Designing a minibinder for a Bacillota helix-turn-helix domain protein

A phenylalanine in a loop near the end of the target chain marks this binding site, alongside helices bearing leucines, a tyrosine and arginines. The target is a helix-turn-helix domain protein from Bacillota, possibly one domain of a longer chain. All structures and binding outcomes here come from computation, and none has been measured.

Target sequence: MTKNSNSDHDERGLLPFPVIIAATKGDPDAMKIVLSHYEGDMLTLSVRKMRDERGNTYYGTDQDIYDRLRSRLIRAVLDFKV

Starting binder, 92 residues: QKKKSSPLVLDFYDKKEEILYIIFIYPDPPYQPYVVEVSLKNAKKNFEKLKKEVKEFAKKNYPDDKELEKLVDKKLKEVEKQLDELIKEEKQ

Co-folded model of the target and the binder:
Amino acid sequence: MTKNSNSDHDERGLLPFPVIIAATKGDPDAMKIVLSHYEGDMLTLSVRKMRDERGNTYYGTDQDIYDRLRSRLIRAVLDFKV
Amino acid sequence: QKKKSSPLVLDFYDKKEEILYIIFIYPDPPYQPYVVEVSLKNAKKNFEKLKKEVKEFAKKNYPDDKELEKLVDKKLKEVEKQLDELIKEEKQ
């Protein structure tokens, strides 16, 4: 399932407003679209320096940060008043 | 002490009201989202005022965080480009 539209490909950073409105009303399919749209951003923002069992540092996603971003995104959408 | 996380930035456009909504979502306390409405009808003047308000909000809630100030400046530049493109589309 792709979010791409032919006319709005370069504007993939801007969800169609009707999708936003449906998500604010609790529509689970619309909310999935919103979450999918920002998934890459949430993953990027959750990257932290981590250590493996050998003591090497690497960059990986911090699940706690990701979960908090996701929860806050859902809350913000549901609280948004149009 | 760990580095604070950068906010998630949501943006979407209400074509009927000609308002670009920008929402800063924070994964760290106090979690208070910051909602910004930018009307395209007076976008240039309104956006300059908005830039000041967003920077003041960041200073008030995250004082002395120079990396956040740089991130906010970068995001505001990206939003300004989005506004310019939306203004062009609305004139067509």

At the start, the binder's first two strands cover a largely nonpolar surface that includes target Y38, L73 and the loop phenylalanine, F80. The loop after the second strand meets target R68 and R72. Every change is made to the binder, and each variant is built on the running best and compared with it.

1. What does P7K do in the first strand? Result: It is predicted to weaken binding and is dropped. Binder P7 only grazes target L45, and the lysine variant cannot be placed reliably. So small a contact explains little, though proline may help set the local backbone shape.

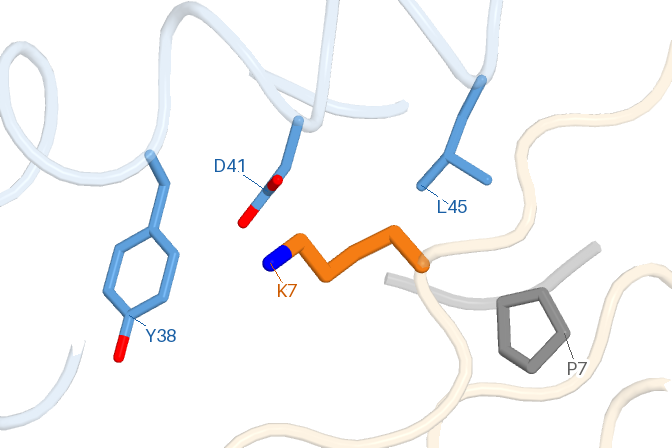
P7K is overlaid on the earlier pose near target Y38, D41 and L45, with the old side chain gray, the new one orange and target residues blue. Dashes in these pictures mark polar contacts in a single prediction; the text follows the consensus of the predictions, so the two can differ.

2. How do S5F, D14I, P27Q and E89H fare together? Result: The set is computed to be unfavorable and is not kept. Beforehand, binder D14 rests on target F17, while binder P27 lies against target L69 and makes a backbone hydrogen bond to R68. Binder S5 and E89 have little or no contact. With no dependable model of the new complex, no single change can be blamed.

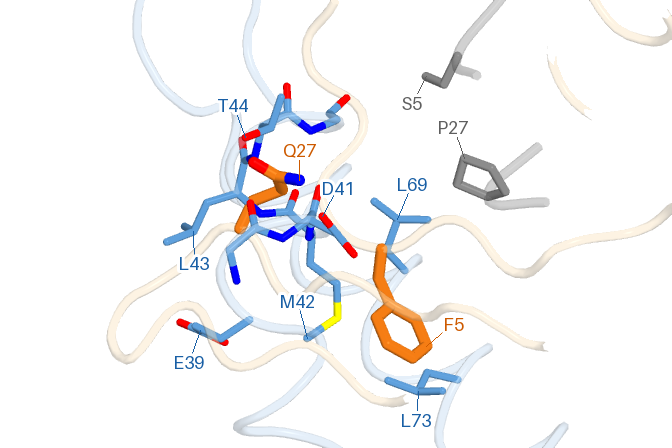
P27Q and S5F are overlaid on the earlier pose, with target residues including M42, L45, L69 and L73.

3. What follows from pairing D11A with P27W? Result: The pair is expected to reduce affinity, so the starting design stays. Binder D11 contacts target L14 and forms a backbone hydrogen bond to Y38. Alanine may give up some packing, and tryptophan may crowd the loop against target R68 and L69, but the variant's placement is uncertain.

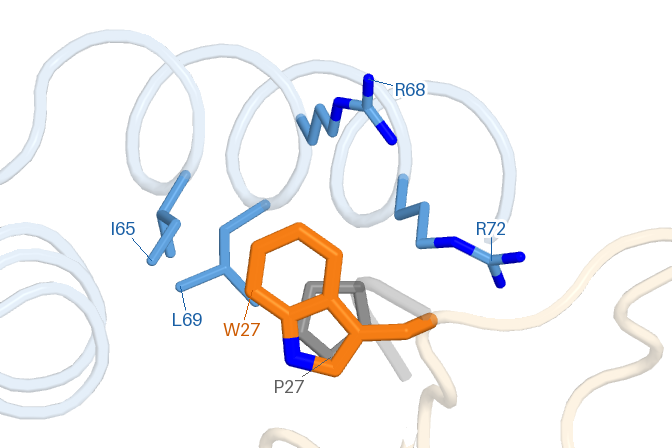
P27W is shown with target I65, R68, L69 and R72.

4. What is the effect of S6V with E89K? Result: The predicted effect is positive, and both are carried forward. Binder S6, in the opening loop, only brushes target L45, whereas valine packs against it. Position 89, in the second helix, makes no lasting contact either way. A better nonpolar match to the leucine is plausible, although neither change is tested alone.

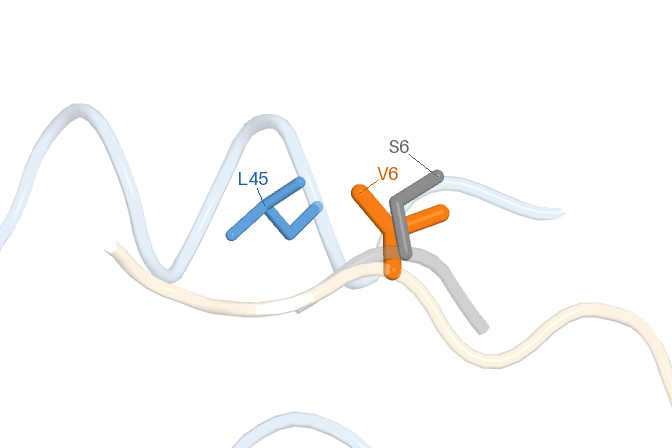
S6V is shown beside target L45.

5. What happens with D28G, in the loop after the second strand? Result: It is predicted to weaken binding greatly and is set aside. Binder D28 forms a salt bridge with target R68, and the glycine variant has no well-defined binding mode. With the rest of this loop unchanged, removing the charge probably costs an anchor that nothing replaces.

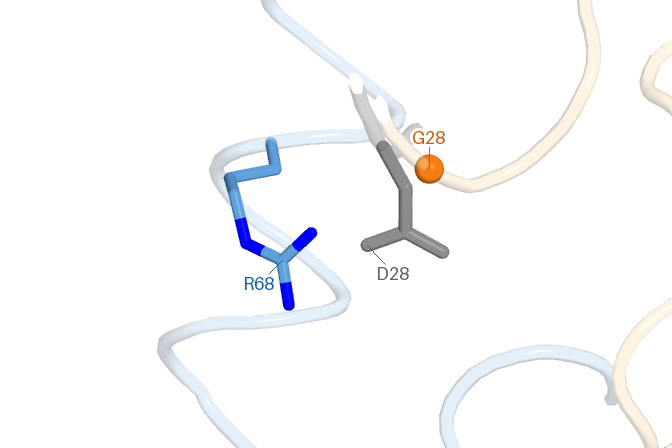
D28G is overlaid on the earlier pose beside target R68.

6. How does the second strand respond to Y21R and I25V? Result: The pair is strongly disfavored by the calculation and is dropped. Binder Y21 lies against target F17 and F80, and binder I25 against target R72, L73 and A76. No reliable pose emerges. Putting a charge beside aromatic rings and trimming a packed side chain could each be costly.

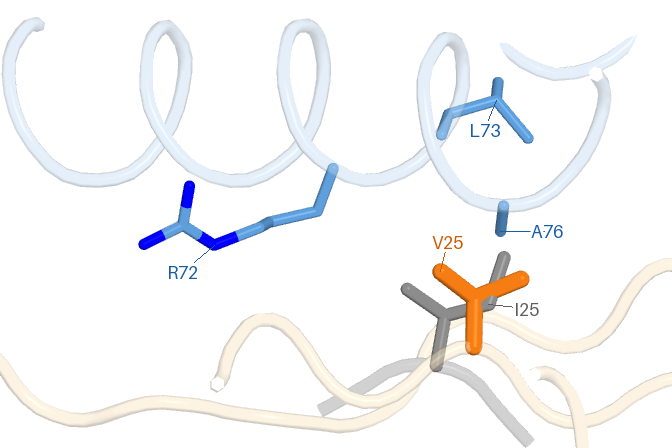
I25V is shown with target R72, L73 and A76.

7. What does L86F do in the second helix? Result: It is expected to reduce affinity sharply, so leucine stays. Binder L86 nestles against target L14, while the variant's contacts cannot be assigned. Both side chains are hydrophobic, which suggests that the ring's size or shape is the difficulty.

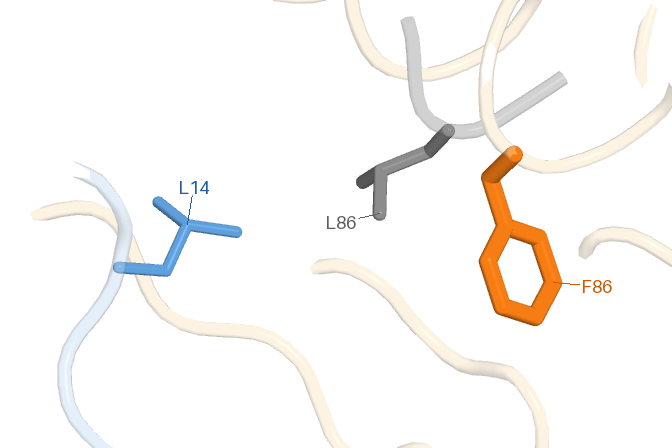
L86F is shown beside target L14.

8. How does D14F fare in the first strand? Result: It is computed to be highly unfavorable and is not kept. Binder D14 sits against target F17, so an aromatic partner might seem suitable, yet the variant finds no convincing pose. Aspartate may support the local backbone or suit a partly exposed position.

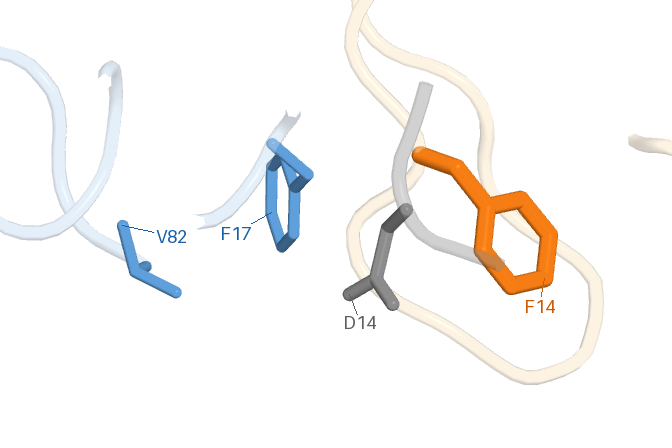
D14F is shown with target F17 and V82.

9. What comes of the charge reversal E85K in the second helix? Result: It is predicted to strengthen binding and joins the running best. Glutamate has no persistent target contact, while lysine just reaches target D10. No salt bridge is seen, but a positive charge probably suits the acidic stretch at target D10 and E11.

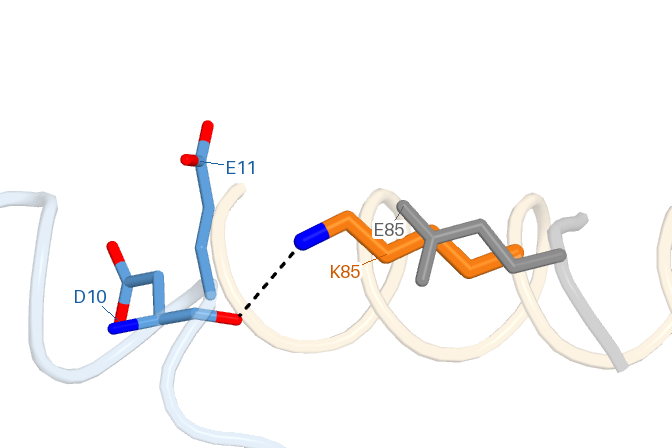
E85K is shown with target D10 and E11.

10. What happens when D11A and D28G are combined? Result: The predicted effect is strongly negative, and neither is kept. The changes remove the binder side chains that rest on target L14 and pair with target R68. The new complex is too uncertain to read, but the outcome agrees with that of D28G alone.

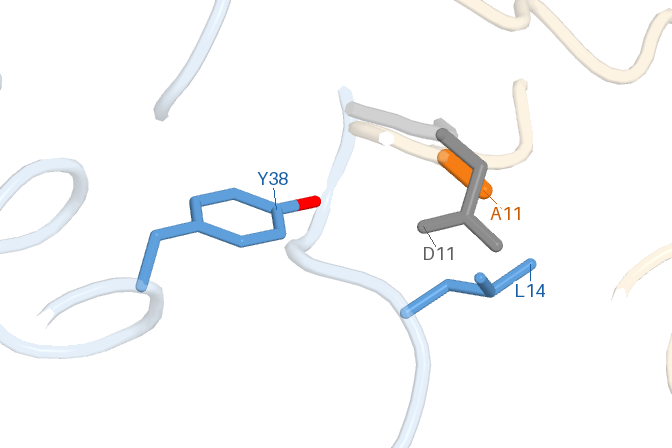
D11A is shown with target L14 and Y38.

11. What do Y13V, I25M, Q82L and L86A do together? Result: They are expected to reduce affinity greatly and are discarded. Binder Q82 and L86 both lean on target L14, which binder Y13 touches lightly. The set therefore remodels that patch while also altering position 25, opposite target R72, L73 and A76. Lost shape matching is possible at either place, with no trustworthy pose to decide.

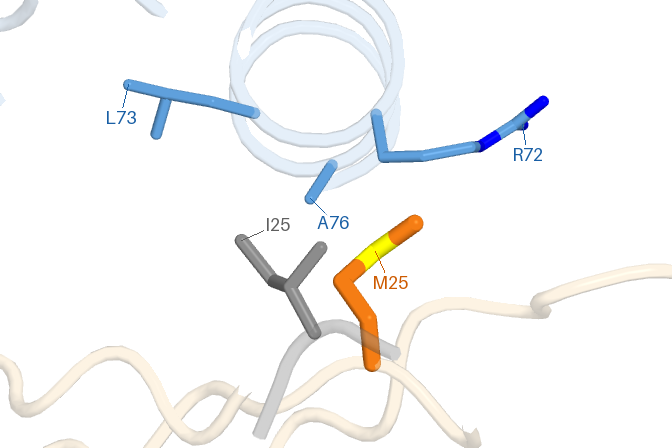
I25M is overlaid on the earlier pose with target R72, L73 and A76.

12. How do the loop changes K4Y, P27A, D28G and Y31D fare? Result: They are predicted to strengthen binding greatly, and all are carried forward. Where binder K4 only skims target R48, Y4 lies against target D64, I65 and R68 and hydrogen-bonds to D64. Binder A27 keeps the backbone bond to target R68 and packs against both R68 and L69. The salt bridge from binder D28 is gone, but binder G28 and Y26 gain backbone bonds to target R72, and binder D31 replaces tyrosine packing with a salt bridge to that arginine. Binder K3 also gains a backbone bond to target R48 and a salt bridge to D62, while binder Y21 loses target F17. The new network may explain why D28G is now tolerated, though no single change can take the credit.

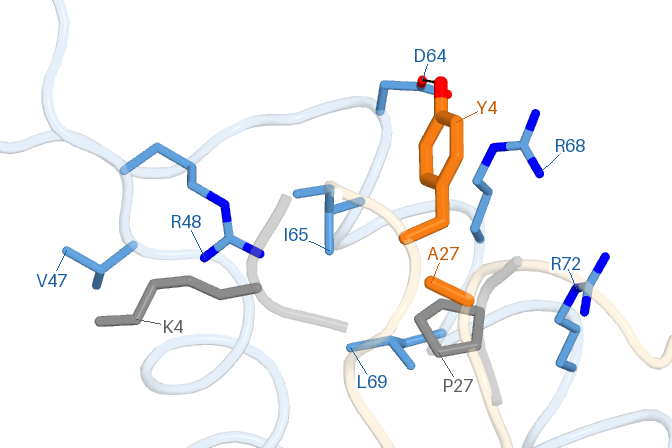
P27A and K4Y are shown with target residues including R48, D64, I65, R68, L69 and R72.

13. What is the effect of K3L with L8F? Result: The calculation strongly disfavors the pair, which is dropped. Leucine at binder position 3 loses the salt bridges to target D62 and D64 and the backbone bond to R48. Neighboring binder Y4 also loses its hold on target D64 and R68. In the first strand, F8 keeps the leucine's partners and adds target D41. The contacts point toward the lost lysine, but the changes are not separated.

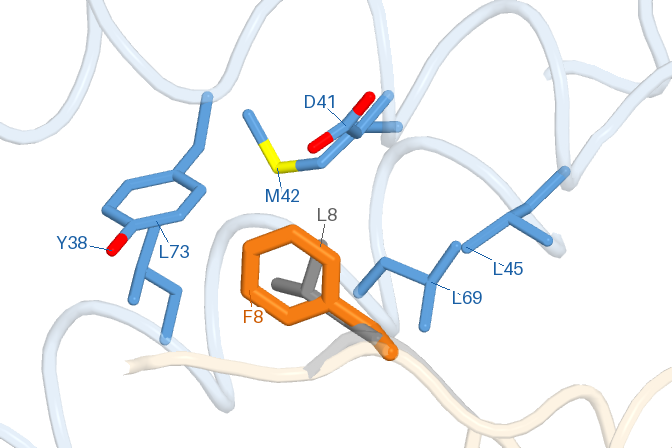
L8F is shown with target Y38, D41, M42, L45, L69 and L73.

14. What does L10K do in the first strand? Result: It is computed to be very unfavorable, so leucine stays. Binder L10 fits against target Y38 and L73, and the variant has no credible placement. Burying a charge on this nonpolar surface is the likely cost.

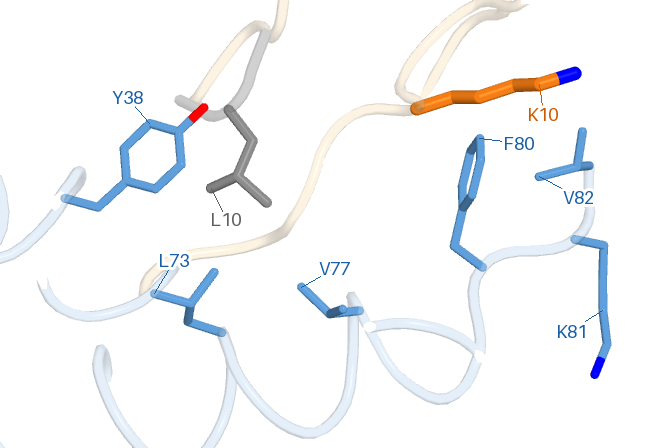
L10K is overlaid on the earlier pose with target residues including Y38, L73, V77 and F80.

15. How does S5G fare in the opening loop? Result: The predicted effect is about neutral, and serine is retained. Neither residue makes a sustained target contact, so this binder side chain seems to contribute little.

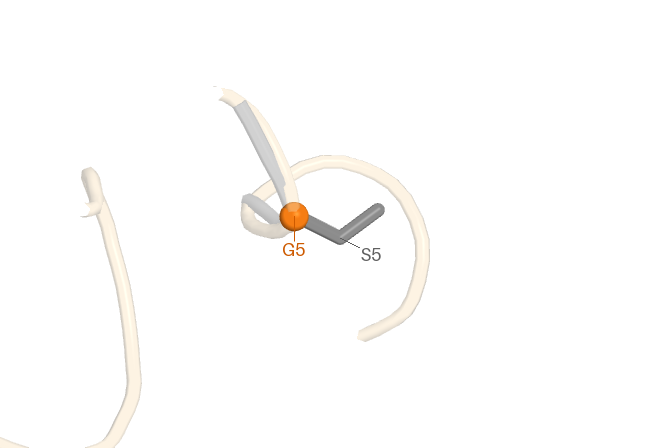
S5G is shown, with no target residue near enough to draw.

16. What follows from Y34V in the third strand? Result: It is expected to enhance affinity and is carried forward. Neither residue steadily touches the target, but contacts shift elsewhere. Target Y38 gains a hydrogen bond from binder D11 and packing from binder F12, while losing binder L8. Binder Y13 settles on target L14, binder F12 leaves target F17, and binder P33 leaves target A76. The effect appears indirect, perhaps through an adjustment of the sheet.

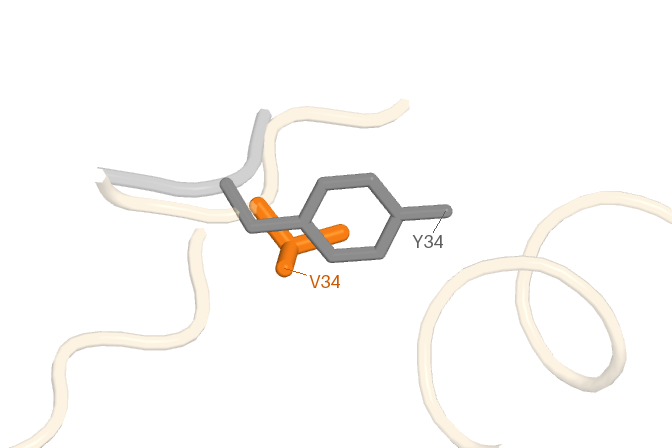
Y34V is shown, with no target residue near enough to draw.

17. What happens with D14V in the first strand? Result: It is predicted to weaken binding markedly and is not kept. Aspartate lies against target F17, while the valine variant cannot be positioned with confidence. Every nonpolar replacement tried here is disfavored, isoleucine as part of a set. This suggests a role for binder D14 that its packing alone does not explain.

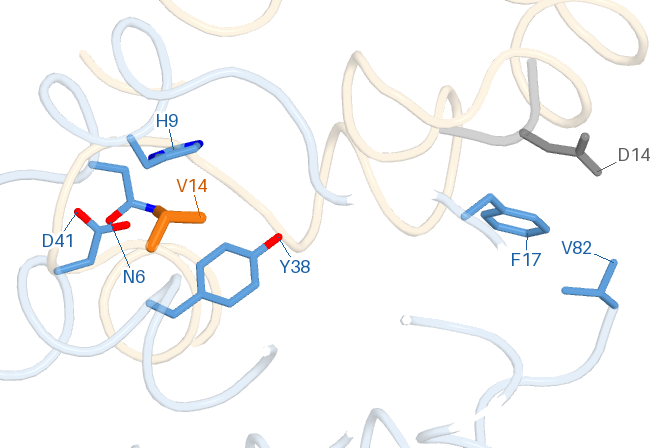
D14V is overlaid on the earlier pose with target residues including F17, Y38 and V82.

18. What do Y13P, Y21M, I25A and D31E do together? Result: The predicted effect is strongly negative, and the running best stands. The original binder residues contact target L14, F80, R72 with A76, and R72, respectively, and the new contacts are unresolved. Proline could disrupt the first strand, and methionine and alanine could weaken the second strand's packing. The milder D31E cannot be judged separately.

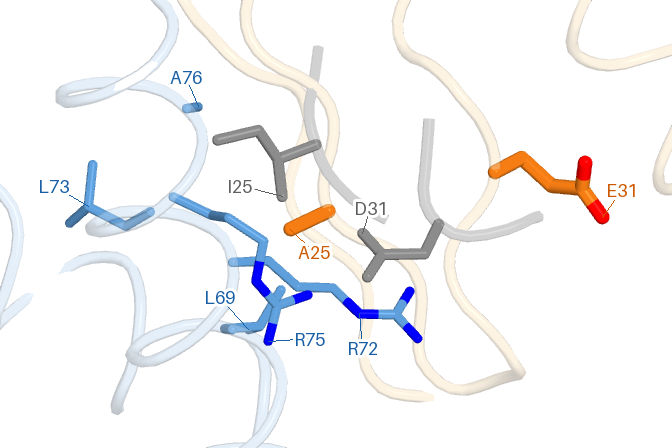
I25A and D31E are overlaid on the earlier pose with target L69, R72, L73, R75 and A76.

19. How do Y21L, A27K, P29L and K74R fare? Result: The set is computed to be highly unfavorable and is dropped. Binder Y21 meets target F80, and binder A27 makes backbone bonds to target R68 and R72. Binder P29 and K74 only graze the target. No reliable complex is obtained, but lysine beside the arginines and the loss of an aromatic ring are both plausible costs.

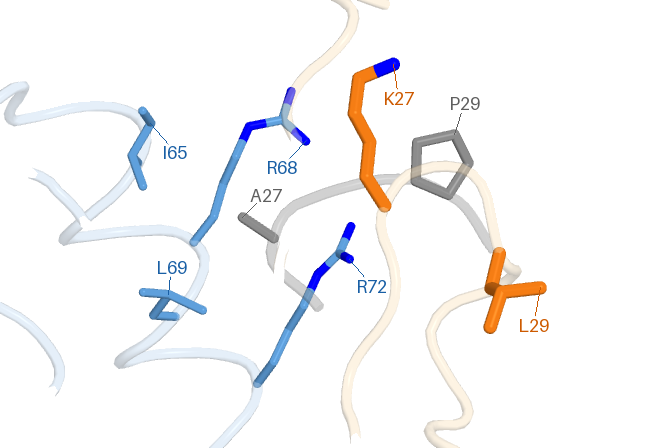
A27K and P29L are overlaid on the earlier pose with target I65, R68, L69 and R72.

The best design overall is variant 16, which carries K4Y, S6V, P27A, D28G, Y31D, Y34V, E85K and E89K. It is predicted to bind far better than the start, and its interface is modelled with confidence.

Final sequence: QKKYSVPLVLDFYDKKEEILYIIFIYAGPPDQPVVVEVSLKNAKKNFEKLKKEVKEFAKKNYPDDKELEKLVDKKLKEVEKQLDKLIKKEKQ

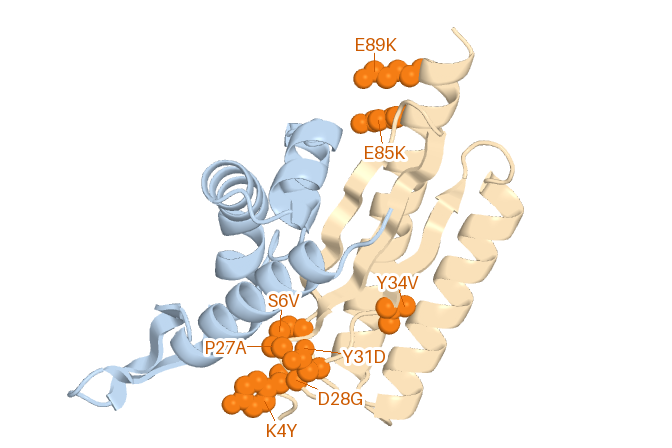
The final complex is shown with the target pale blue, the binder pale orange and the side chains that differ from the start as orange spheres.

Against this target, the predictions favor a nonpolar center. Binder V6, L8 and L10 cover target Y38, M42, L45 and L73. Binder F12, Y21 and I23 gather around target F80, binder I25 meets target R72 and A76, and binder Y13 and L86 meet target L14. Aspartate is preferred at binder position 14, and probably at 11, where it hydrogen-bonds to target Y38.

Around that center, the predictions favor complementary polar groups: binder K3 by target D62, binder Y4 by target D64 and I65, and binder K85 toward target D10. Target R68 and R72 are well served by backbone hydrogen bonds from a loop with the small residues A27 and G28, with binder D31 nearby, though D31 ends up packing against R72 without a salt bridge.

The calculations argue against lysine at binder positions 7 and 10, nonpolar residues at 14, phenylalanine at 86, and D28G in an otherwise unchanged loop. On the less direct evidence of combined changes, they also disfavor losing K3, replacing Y21 or I25, and placing large side chains at 27.